Researcher: This site mixes acidic loops and scattered arginines with a partly hydrophobic helix and a short strand. A binder has to cover the oily parts while replacing the water it strips from the polar ones. The target is a DUF2742 domain-containing protein from Nocardioides bruguierae.

Target sequence: MTNRTETERHSSLPAGGPGTPDEDDEVVVGPLRLRALRHAGPFWDGEGHLSDDVDVLRAWLGASRGLIEDALAWARAYQDLADDPGPAWRRRHWDQQQVLLRRLADEVSPGIEVEPALDEPPATPW

Starting nanobody: QVQLVETGGGLVQAGGSLRLSCAASGNILGILRMGWYRQAPGKQRELVAAIDFDGKTEYADSVQGRFTISRDNAKNAVYLQMNSLTPEDTAVYFCNAKRPGPYAGGADYSYWGQGTQVTVSS

This is the structural model for those sequences.
């Protein structure tokens, strides 16, 4: 199954019998990561960016609705900025990211690795 | 692979009741919505009832108040209780399961049972 074939609207119900599943079931690959980006949701893995639909994320990650909503809000806070927010805001946003990463590590389904939270920001933030 | 096994179809008199069952097995992680569709001869397959994993339901107008969908998460099964049946409910009923993929813009997966015949005689 390719991502392209399911991004367009399909309004008709098939008339045929049982559907044939695609050959591969998708799974989270490599560590789950959080990123603050202008035009994409915050959840990423080794294959790319994950859905920002709360119910999809709950099903695939096993994390609670509240945690997922907090991560989405964390990303939206960045996306809503009009201007550079300055270093104090960037540090607080980074601190919030680390809290979210620790919560994710506690909640995700077995077998999903989450990028480790850090105690100090890297020397070059980002 | 997801397999859906339907049971409970058959012949029933008008005004009667039937209960359909559909059990899902295999790789069921991420199935967020299950439901029933039906197809009468010469007609397109239509939604009858659906239920998401939070328990929210949707019904076709033609069955509202007569049919009830329910879900047993422990058994990965859904049920359709059909009351006050009429000959216009005669159709093959198909179980459906939907699994959204995890990636943004990615494909959803849809799985179908083989169908069970419901025949309502007058």
């Amino acid at each position: 199954m390719t991502n392209r074939t399911e991004t367009e609207r399909h309004s008709s119900l098939p008339a045929g019998g049982p559907g044939t599943p695609d050959e591969d079931d998708e799974v989270v690959v490599g560590p789950l990561r959080l990123r603050a980006l202008r035009h994409a949701g915050p959840f990423w893995d080794g294959e790319g960016h994950l859905s920002d639909d709360v119910d999809v994320l709950r099903a695939w990650l096993g994390a609670s609705r509240g945690l997922i909503e907090d991560a989405l809000a964390w990303a939206r806070a960045y996306q809503d900025l009009a201007d550079d927010p300055g270093p104090a805001w960037r540090r607080r946003h980074w601190d919030q990211q680390q809290v979210l990463l620790r919560r994710l590590a506690d909640e995700v389904s077995p077998g999903i690795e989450v990028e480790p939270a850090l105690d100090e920001p890297p020397a070059t933030p980002w | 692979q997801v397999q859906l096994v339907e049971t409970g179809g058959g012949l029933v008199q008008a005004g009667g009741s039937l209960r359909l069952s559909c059990a899902a097995s295999g790789n069921i992680l991420g199935i967020l919505r299950m439901g029933w569709y039906r197809q009468a001869p010469g007609k397109q397959r239509e939604l009858v009832a659906a239920i998401d994993f939070d328990g929210k339901t949707e019904y076709a107008d033609s069955v509202q108040g007569r049919f009830t969908i329910s879900r047993d998460n422990a058994k990965n099964a859904v049920y359709l209780q059909m009351n006050s049946l009429t000959p216009e409910d005669t159709a093959v009923y198909f179980c459906n399961a939907k699994r959204p993929g995890p990636y943004a813009g990615g494909a959803d997966y849809s799985y179908w049972g083989q169908g069970t015949q419901v025949t309502v005689s007058s």

Modeller: Nothing here is measured in a lab; every structure and outcome is a computed prediction. Numbering runs sequentially along each chain, not by an antibody scheme, and residues are the binder's unless I assign them to the target.

Researcher: Is predicted binding lower or higher after Y103F, A104G and Y109F in CDR3?

Modeller: Lower, so the starting design remains the current lead. There, Y103 hydrogen-bonds to target D45 and nestles against its loop, A104 shares a backbone hydrogen bond with target H49, and Y109 rests on target E26. The candidate has no reliable placement. Losing hydroxyls or loosening the loop with glycine could each hurt.

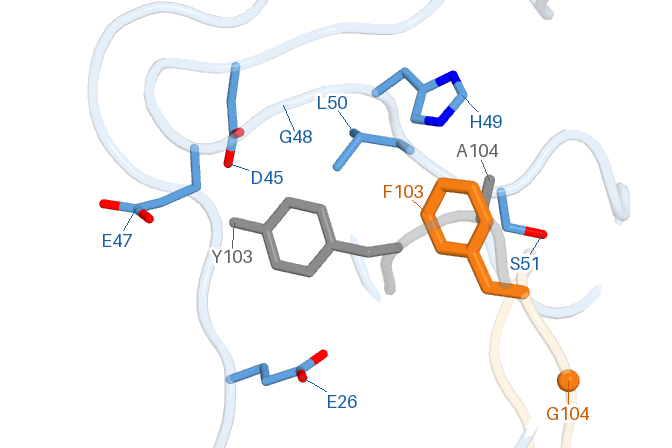
Y103F and A104G overlaid on the earlier pose near target D45, E47 and H49, with old side chains gray, new ones orange and target residues blue. The close-ups each come from a single predicted structure, whose polar contacts are dashed; the description keeps to bonds found in a majority of the models.

Researcher: Do L32F, F53Y and Y111E make the modelled association less stable?

Modeller: Yes, it is predicted to be less stable. In the current lead, CDR1's L32 lies against target D55 and V56, CDR2's F53 grazes target D55 and R58, and CDR3's Y111 has no consistent partner. The new contacts are uncertain, though extra bulk beside the helix or extra negative charge may be unwelcome.

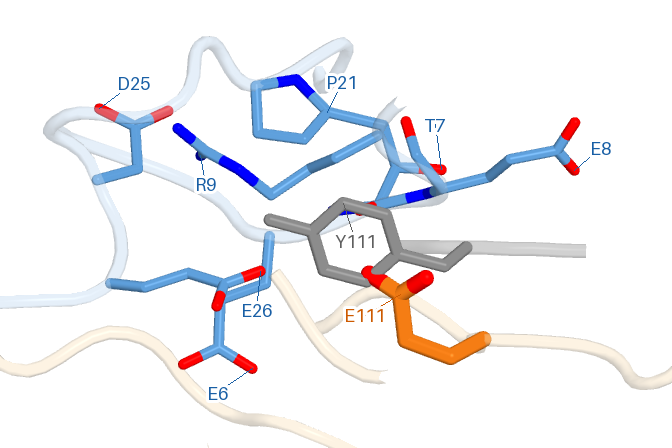
Y111E with target E6, E8, R9, D25 and E26.

Researcher: For the candidate with L29Y, G101D and P102N, which way does predicted binding move?

Modeller: Downward. Beforehand, L29 in CDR1 and G101 in CDR3 only brush the target helix, while P102 lies on target W60 and makes a backbone hydrogen bond with target S51. No dependable pose emerges afterward. Losing proline's rigid ring is one possible cost, and placing an acid near hydrophobic residues is another.

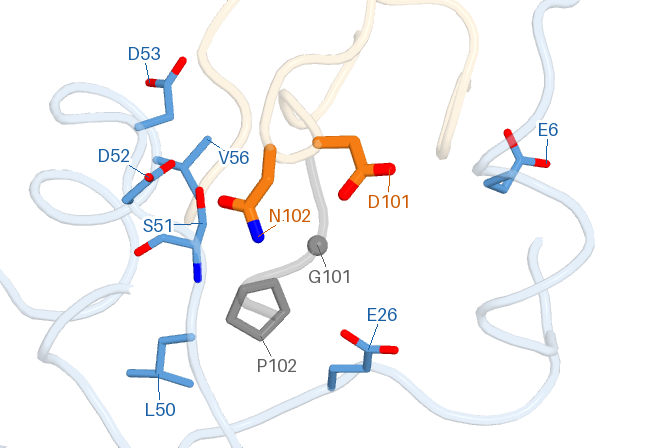
P102N and G101D overlaid on the earlier pose, with target E26, S51, D52 and V56.

Researcher: Is predicted binding lost with G101S alone?

Modeller: No, a large gain is predicted, and this becomes the current lead. Serine, like glycine, only skims target V56 and W60, so its own contacts don't explain the gain. The binder shifts, however, and CDR1 engages: N27 hydrogen-bonds to the backbone of target E26, L29 meets target W60, and G30 forms a backbone hydrogen bond with target A59. Serine may favor a CDR3 shape that allows this seating.

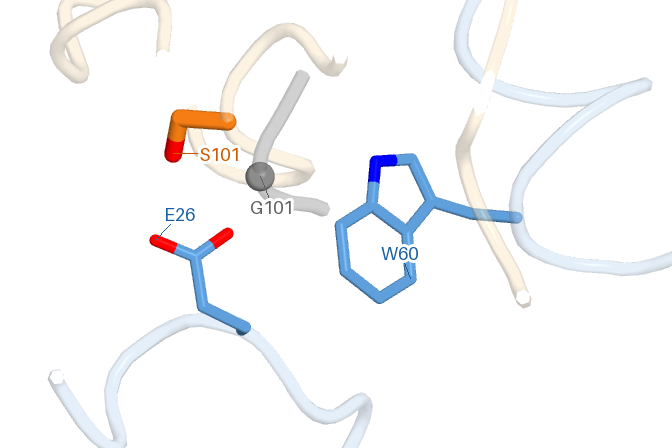
G101S with target E26 and W60.

Researcher: Does F53V make this binder stickier in the prediction?

Modeller: No, it is predicted to be less sticky, so the current lead stands. F53 now covers target R58 and A59, whereas the shorter valine hardly reaches that arginine. Framework Q1 gains a hydrogen bond to target E23, but N27 loses its bond to target E26. Reduced coverage of the helix plausibly contributes.

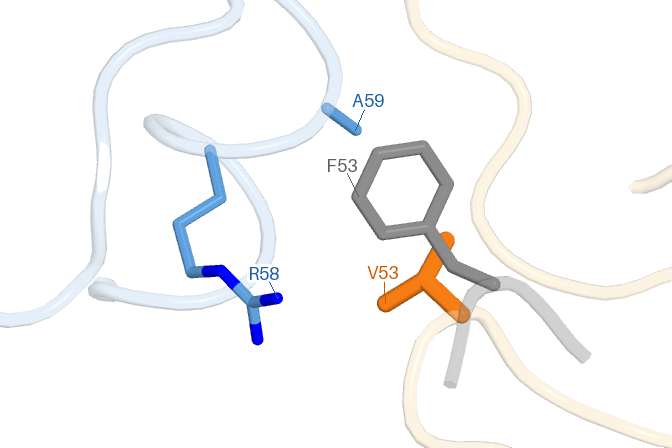
F53V with target R58 and A59.

Researcher: I need a binder at least as good as the current lead. Does the candidate with G30Y, F53L and Y103V clear that bar?

Modeller: No, its predicted binding falls far short. In the current lead, G30 and F53 meet the target helix, and Y103 hydrogen-bonds to both target D45 and the backbone of target V27. The candidate cannot be placed reliably. Tyrosine may crowd the close backbone approach at position 30, and valine lacks Y103's reach and hydroxyl.

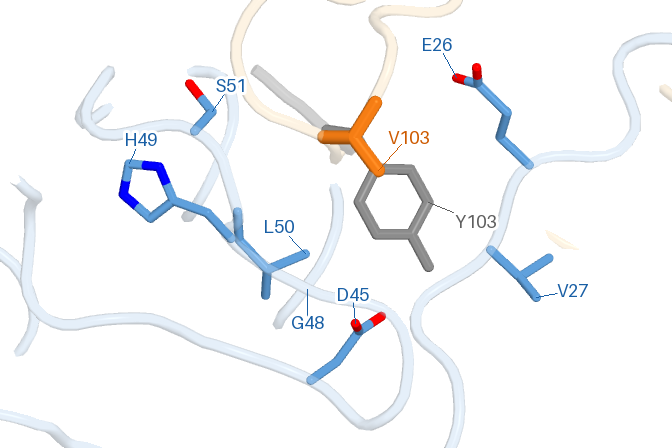
Y103V with target V27, D45, H49 and L50.

Researcher: Is predicted binding lower or higher after L29R, F53V and A104P?

Modeller: Higher, and all three pass into the current lead. L29 touches target W60 and S109; arginine keeps the tryptophan contact, reaches target I112 and hydrogen-bonds to the backbone of target P110. Its hydrocarbon stem and polar tip seem suited to that mixed surface. Proline at 104, which has no backbone NH, gives up the hydrogen bond to target H49 but lies along target H49, L50 and S51.

The pose moves, dropping the bonds from N27 and Y103 to the target backbone, and V53 only grazes target R58. Since F53V alone is unfavorable, the gain probably comes from one or both of its companions.

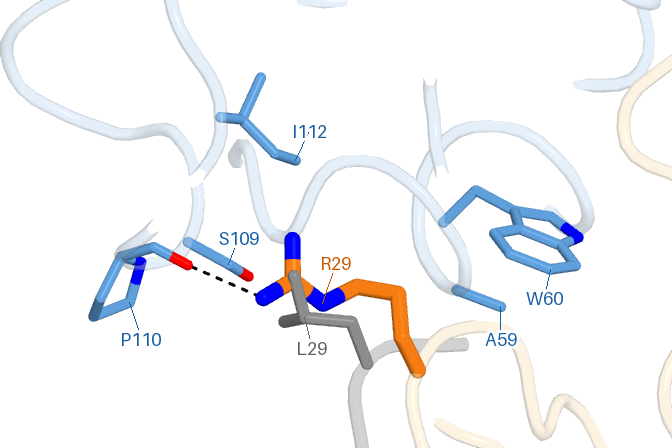
L29R with target W60, S109, P110 and I112.

Researcher: Do L32V, M34R and P100A make the modelled association less stable?

Modeller: No, it is predicted to be more stable, and this candidate becomes the current lead. Position 32 moves from target D55 and A59 onto target V56, while V53 gains contact with target D55. A100 in CDR3 keeps proline's contact with target V56 and its backbone hydrogen bond to target W60. Position 34 in CDR1 has no steady partner before or after. Smaller side chains may let the helix settle better, but no single mutation can take the credit.

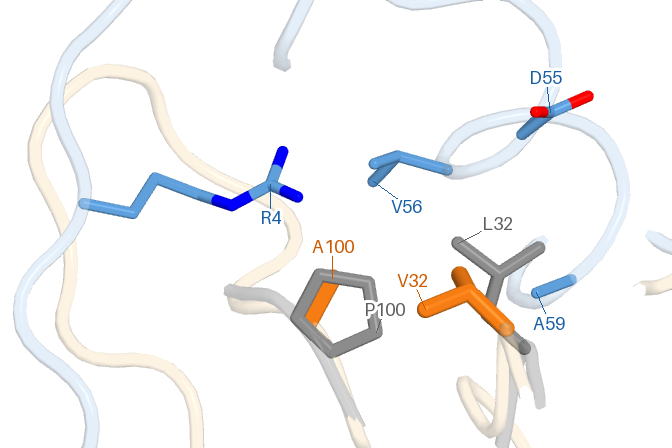
P100A and L32V with target R4, D55, V56 and A59.

Researcher: With G30N, P102R and S110I, in which direction does predicted binding change?

Modeller: Sharply downward. In the current lead, G30 bonds to the backbone of target A59, and P102 sits against target E26 and W60. CDR3's S110 hydrogen-bonds to target E6 and pairs its backbone with target T7 and R9, as in a sheet. The candidate's pose is unresolved. Isoleucine cannot make a side-chain hydrogen bond, and replacing glycine and proline may distort both loops.

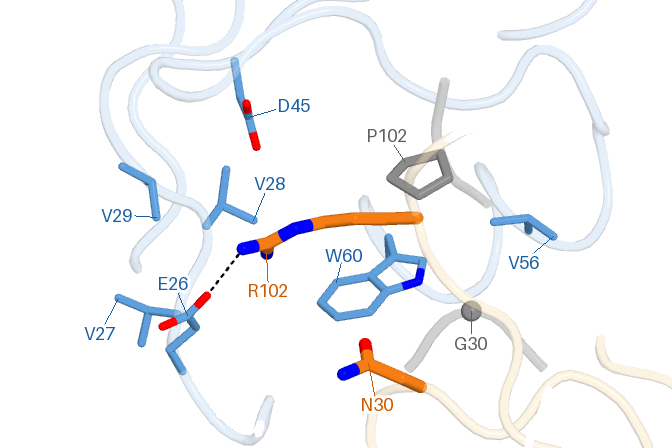
P102R and G30N with target E26, V27, V56 and W60.

Researcher: Is binding expected to be lost with V32T, P104A and Y109R?

Modeller: Yes, predicted binding declines. T32 still touches target V56. A104 recovers the backbone bond to target H49 but leaves target L50 and S51. As the pose shifts, position 109 trades packing against target T7 and R9 for a salt bridge with target D24. The new polar contacts apparently fail to repay the lost packing.

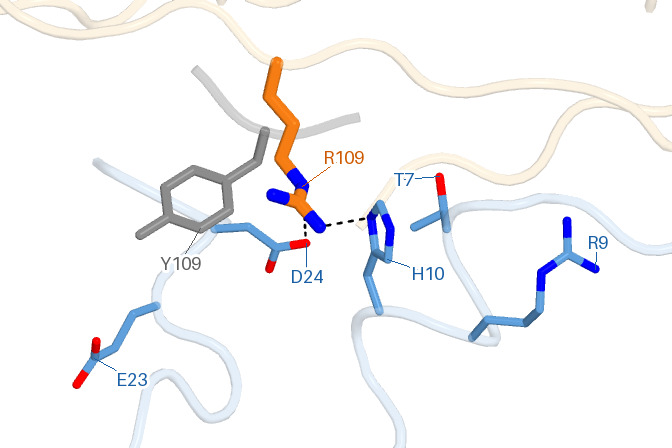
Y109R with target T7, R9, E23 and D24.

Researcher: Do G30L, V32I and D108N make the modelled binder stickier?

Modeller: No, it is predicted to be far less sticky. D108 in CDR3 forms a salt bridge with target R4 and backbone bonds with target T5 and T7. Asparagine keeps roughly that shape but removes the charge. The larger residues at 30 and 32 might also crowd target A59 and V56. With no trustworthy pose, both explanations remain open.

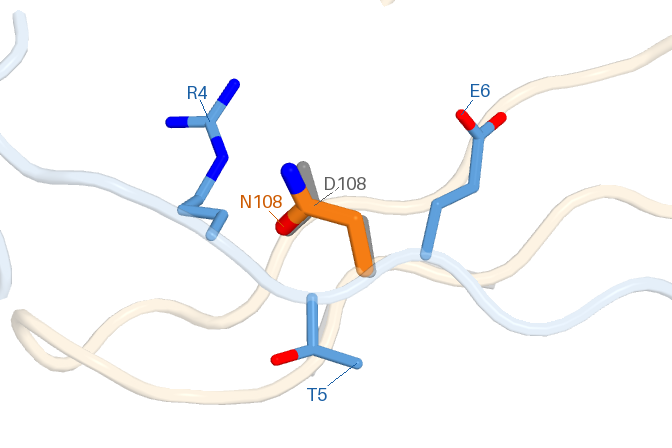
D108N overlaid on the earlier pose, with target R4, T5 and E6.

Researcher: Does the candidate with R99L, Y103L and P104R at least match the current lead?

Modeller: No, predicted binding falls well below it. R99 in CDR3 lies against target W60, which leucine scarcely reaches. L103 loses tyrosine's hydrogen bonds and keeps only glancing contacts. R104 meets target T2 and bonds to the backbone of target H49. New hydrogen bonds appear to target R4 and E26, but G30 releases target A59. These scattered additions seem a poor substitute for the lost contacts.

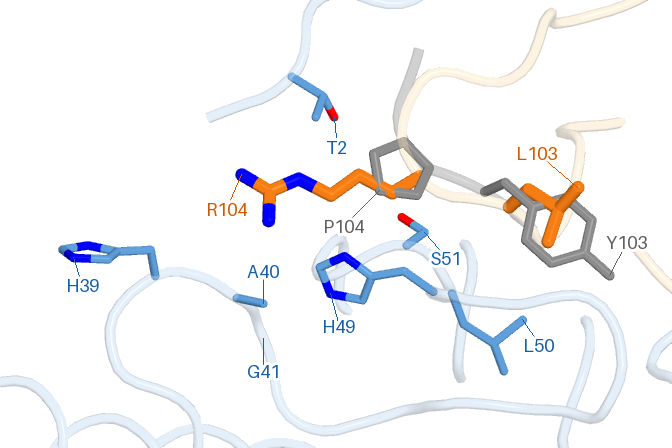
Y103L and P104R with target T2, H49, L50 and S51.

Researcher: Is predicted binding lower or higher after R99A, Y103G and D108S?

Modeller: Much lower. These mutations remove side chains that engage target W60, D45 and R4, respectively, and no credible pose remains. Weakening the hold on helix, loop and strand together probably explains the drop, though the individual shares are unknown.

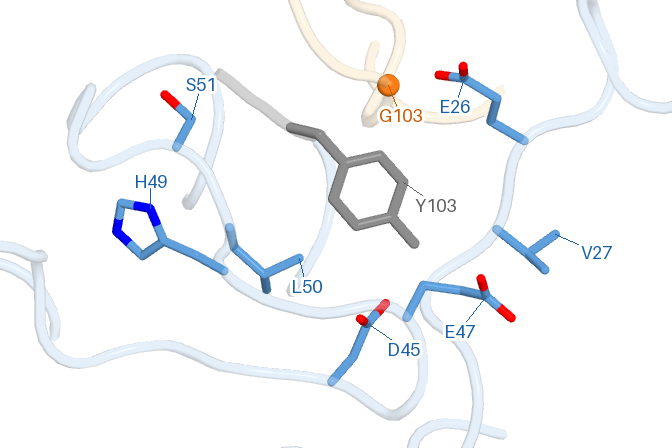
Y103G overlaid on the earlier pose, with target V27, D45, E47 and L50.

Researcher: Do N27H, P104N and Y111R destabilize the modelled association?

Modeller: Yes, it is predicted to be far less stable. Position 27 loses its faint contacts, and N104 replaces much of proline's packing with hydrogen bonds to target H49, L50 and D52. Position 111 leaves target R9 and S11 for salt bridges with target E23 and D24. The binder shifts, with R99 reaching that acidic loop and R29 leaving target I112. Polar groups must shed water to pair, so the new bonds may return less than the packing they replace.

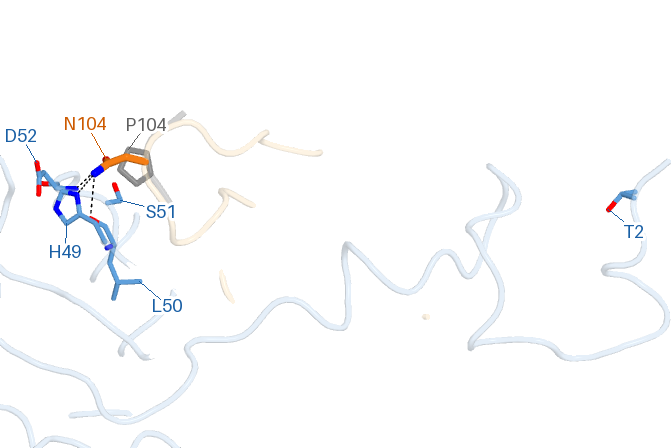
P104N with target H49, L50, S51 and D52.

Researcher: For D54E, P102Y and S110Y, which way does predicted binding go?

Modeller: Steeply downward. In the current lead, CDR2's D54 forms salt bridges with target R58 and R65, despite the nearby negative charge of target D55. P102 and S110 both bond to the target's backbone. The candidate's placement is uncertain, but glutamate may misposition the charge, and the tyrosines may be too bulky where the backbones meet.

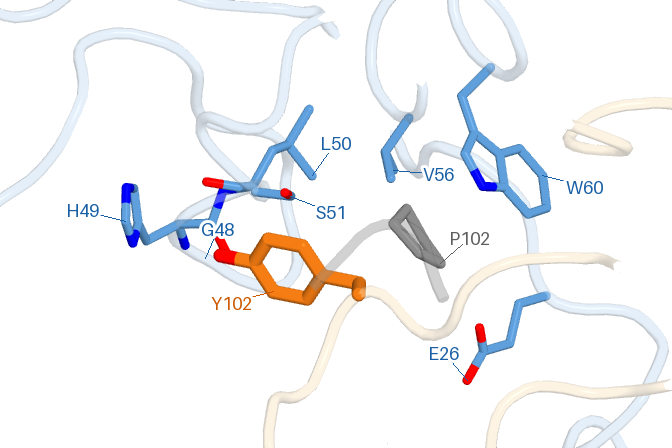
P102Y overlaid on the earlier pose, with target E26, S51, V56 and W60.

Researcher: Is predicted binding lost with Y103L alone?

Modeller: Yes, a large loss is predicted. Tyrosine hydrogen-bonds to target D45 and the backbone of target V27 while fitting against target E47 and L50. Leucine merely brushes target H49, L50 and S51 in a shifted pose. This isolates position 103 and suggests that hydrophobic bulk is not enough, though it doesn't separate the ring's contribution from the hydroxyl's.

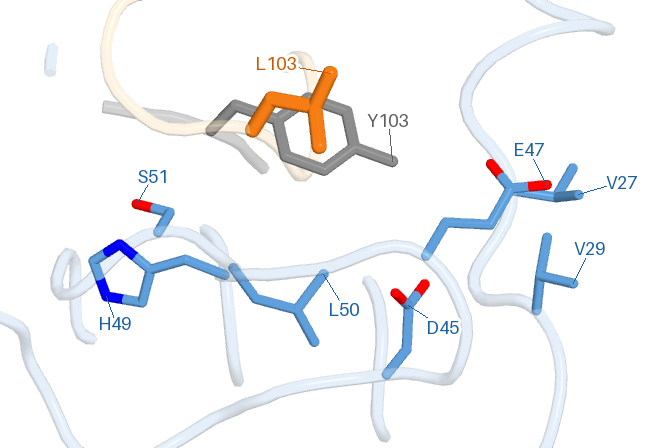
Y103L with target V27, D45, E47 and L50.

Researcher: Which design comes out best overall?

Modeller: The one carrying L29R, L32V, M34R, F53V, P100A, G101S and A104P. Its predicted binding is far better than the starting design's, and its interface is confidently modelled, with S101 now hydrogen-bonding to target E26.

Final nanobody: QVQLVETGGGLVQAGGSLRLSCAASGNIRGIVRRGWYRQAPGKQRELVAAIDVDGKTEYADSVQGRFTISRDNAKNAVYLQMNSLTPEDTAVYFCNAKRASPYPGGADYSYWGQGTQVTVSS

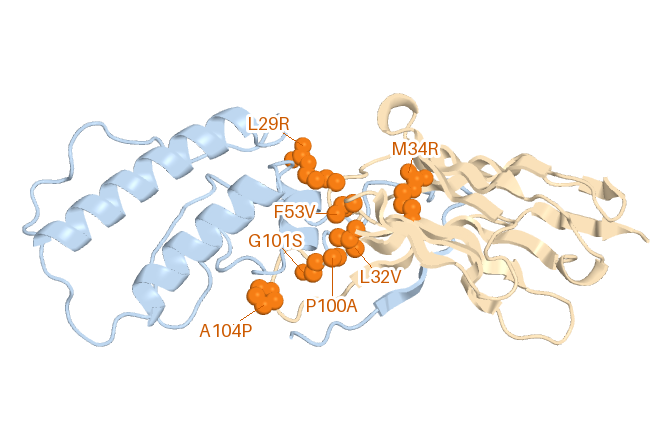
The whole final complex, with the target pale blue, the binder pale orange and side chains that differ from the start as orange spheres.

Researcher: What does this target want from a binder?

Modeller: The predictions most clearly favor serine over glycine at 101, and a tyrosine at 103 that packs and hydrogen-bonds around target D45. Phenylalanine also beats valine at 53 when compared alone, although the best design carries valine.

The other preferences are inferred from grouped mutations. Around target V56, A59 and W60, the predictions favor long arginines at 29 and 99, glycine at 30, and small nonpolar residues at 32 and 100. Prolines at 102 and 104 suit the loop around target S51, and aspartates at 54 and 108 meet target arginines. Along the target strand, they favor backbone pairing, with serine at 110 flanked by tyrosines at 109 and 111.

They argue against adding bulk where backbones meet, replacing Y103 with an aliphatic residue, or trading packing on the strand for salt bridges to the acidic loop.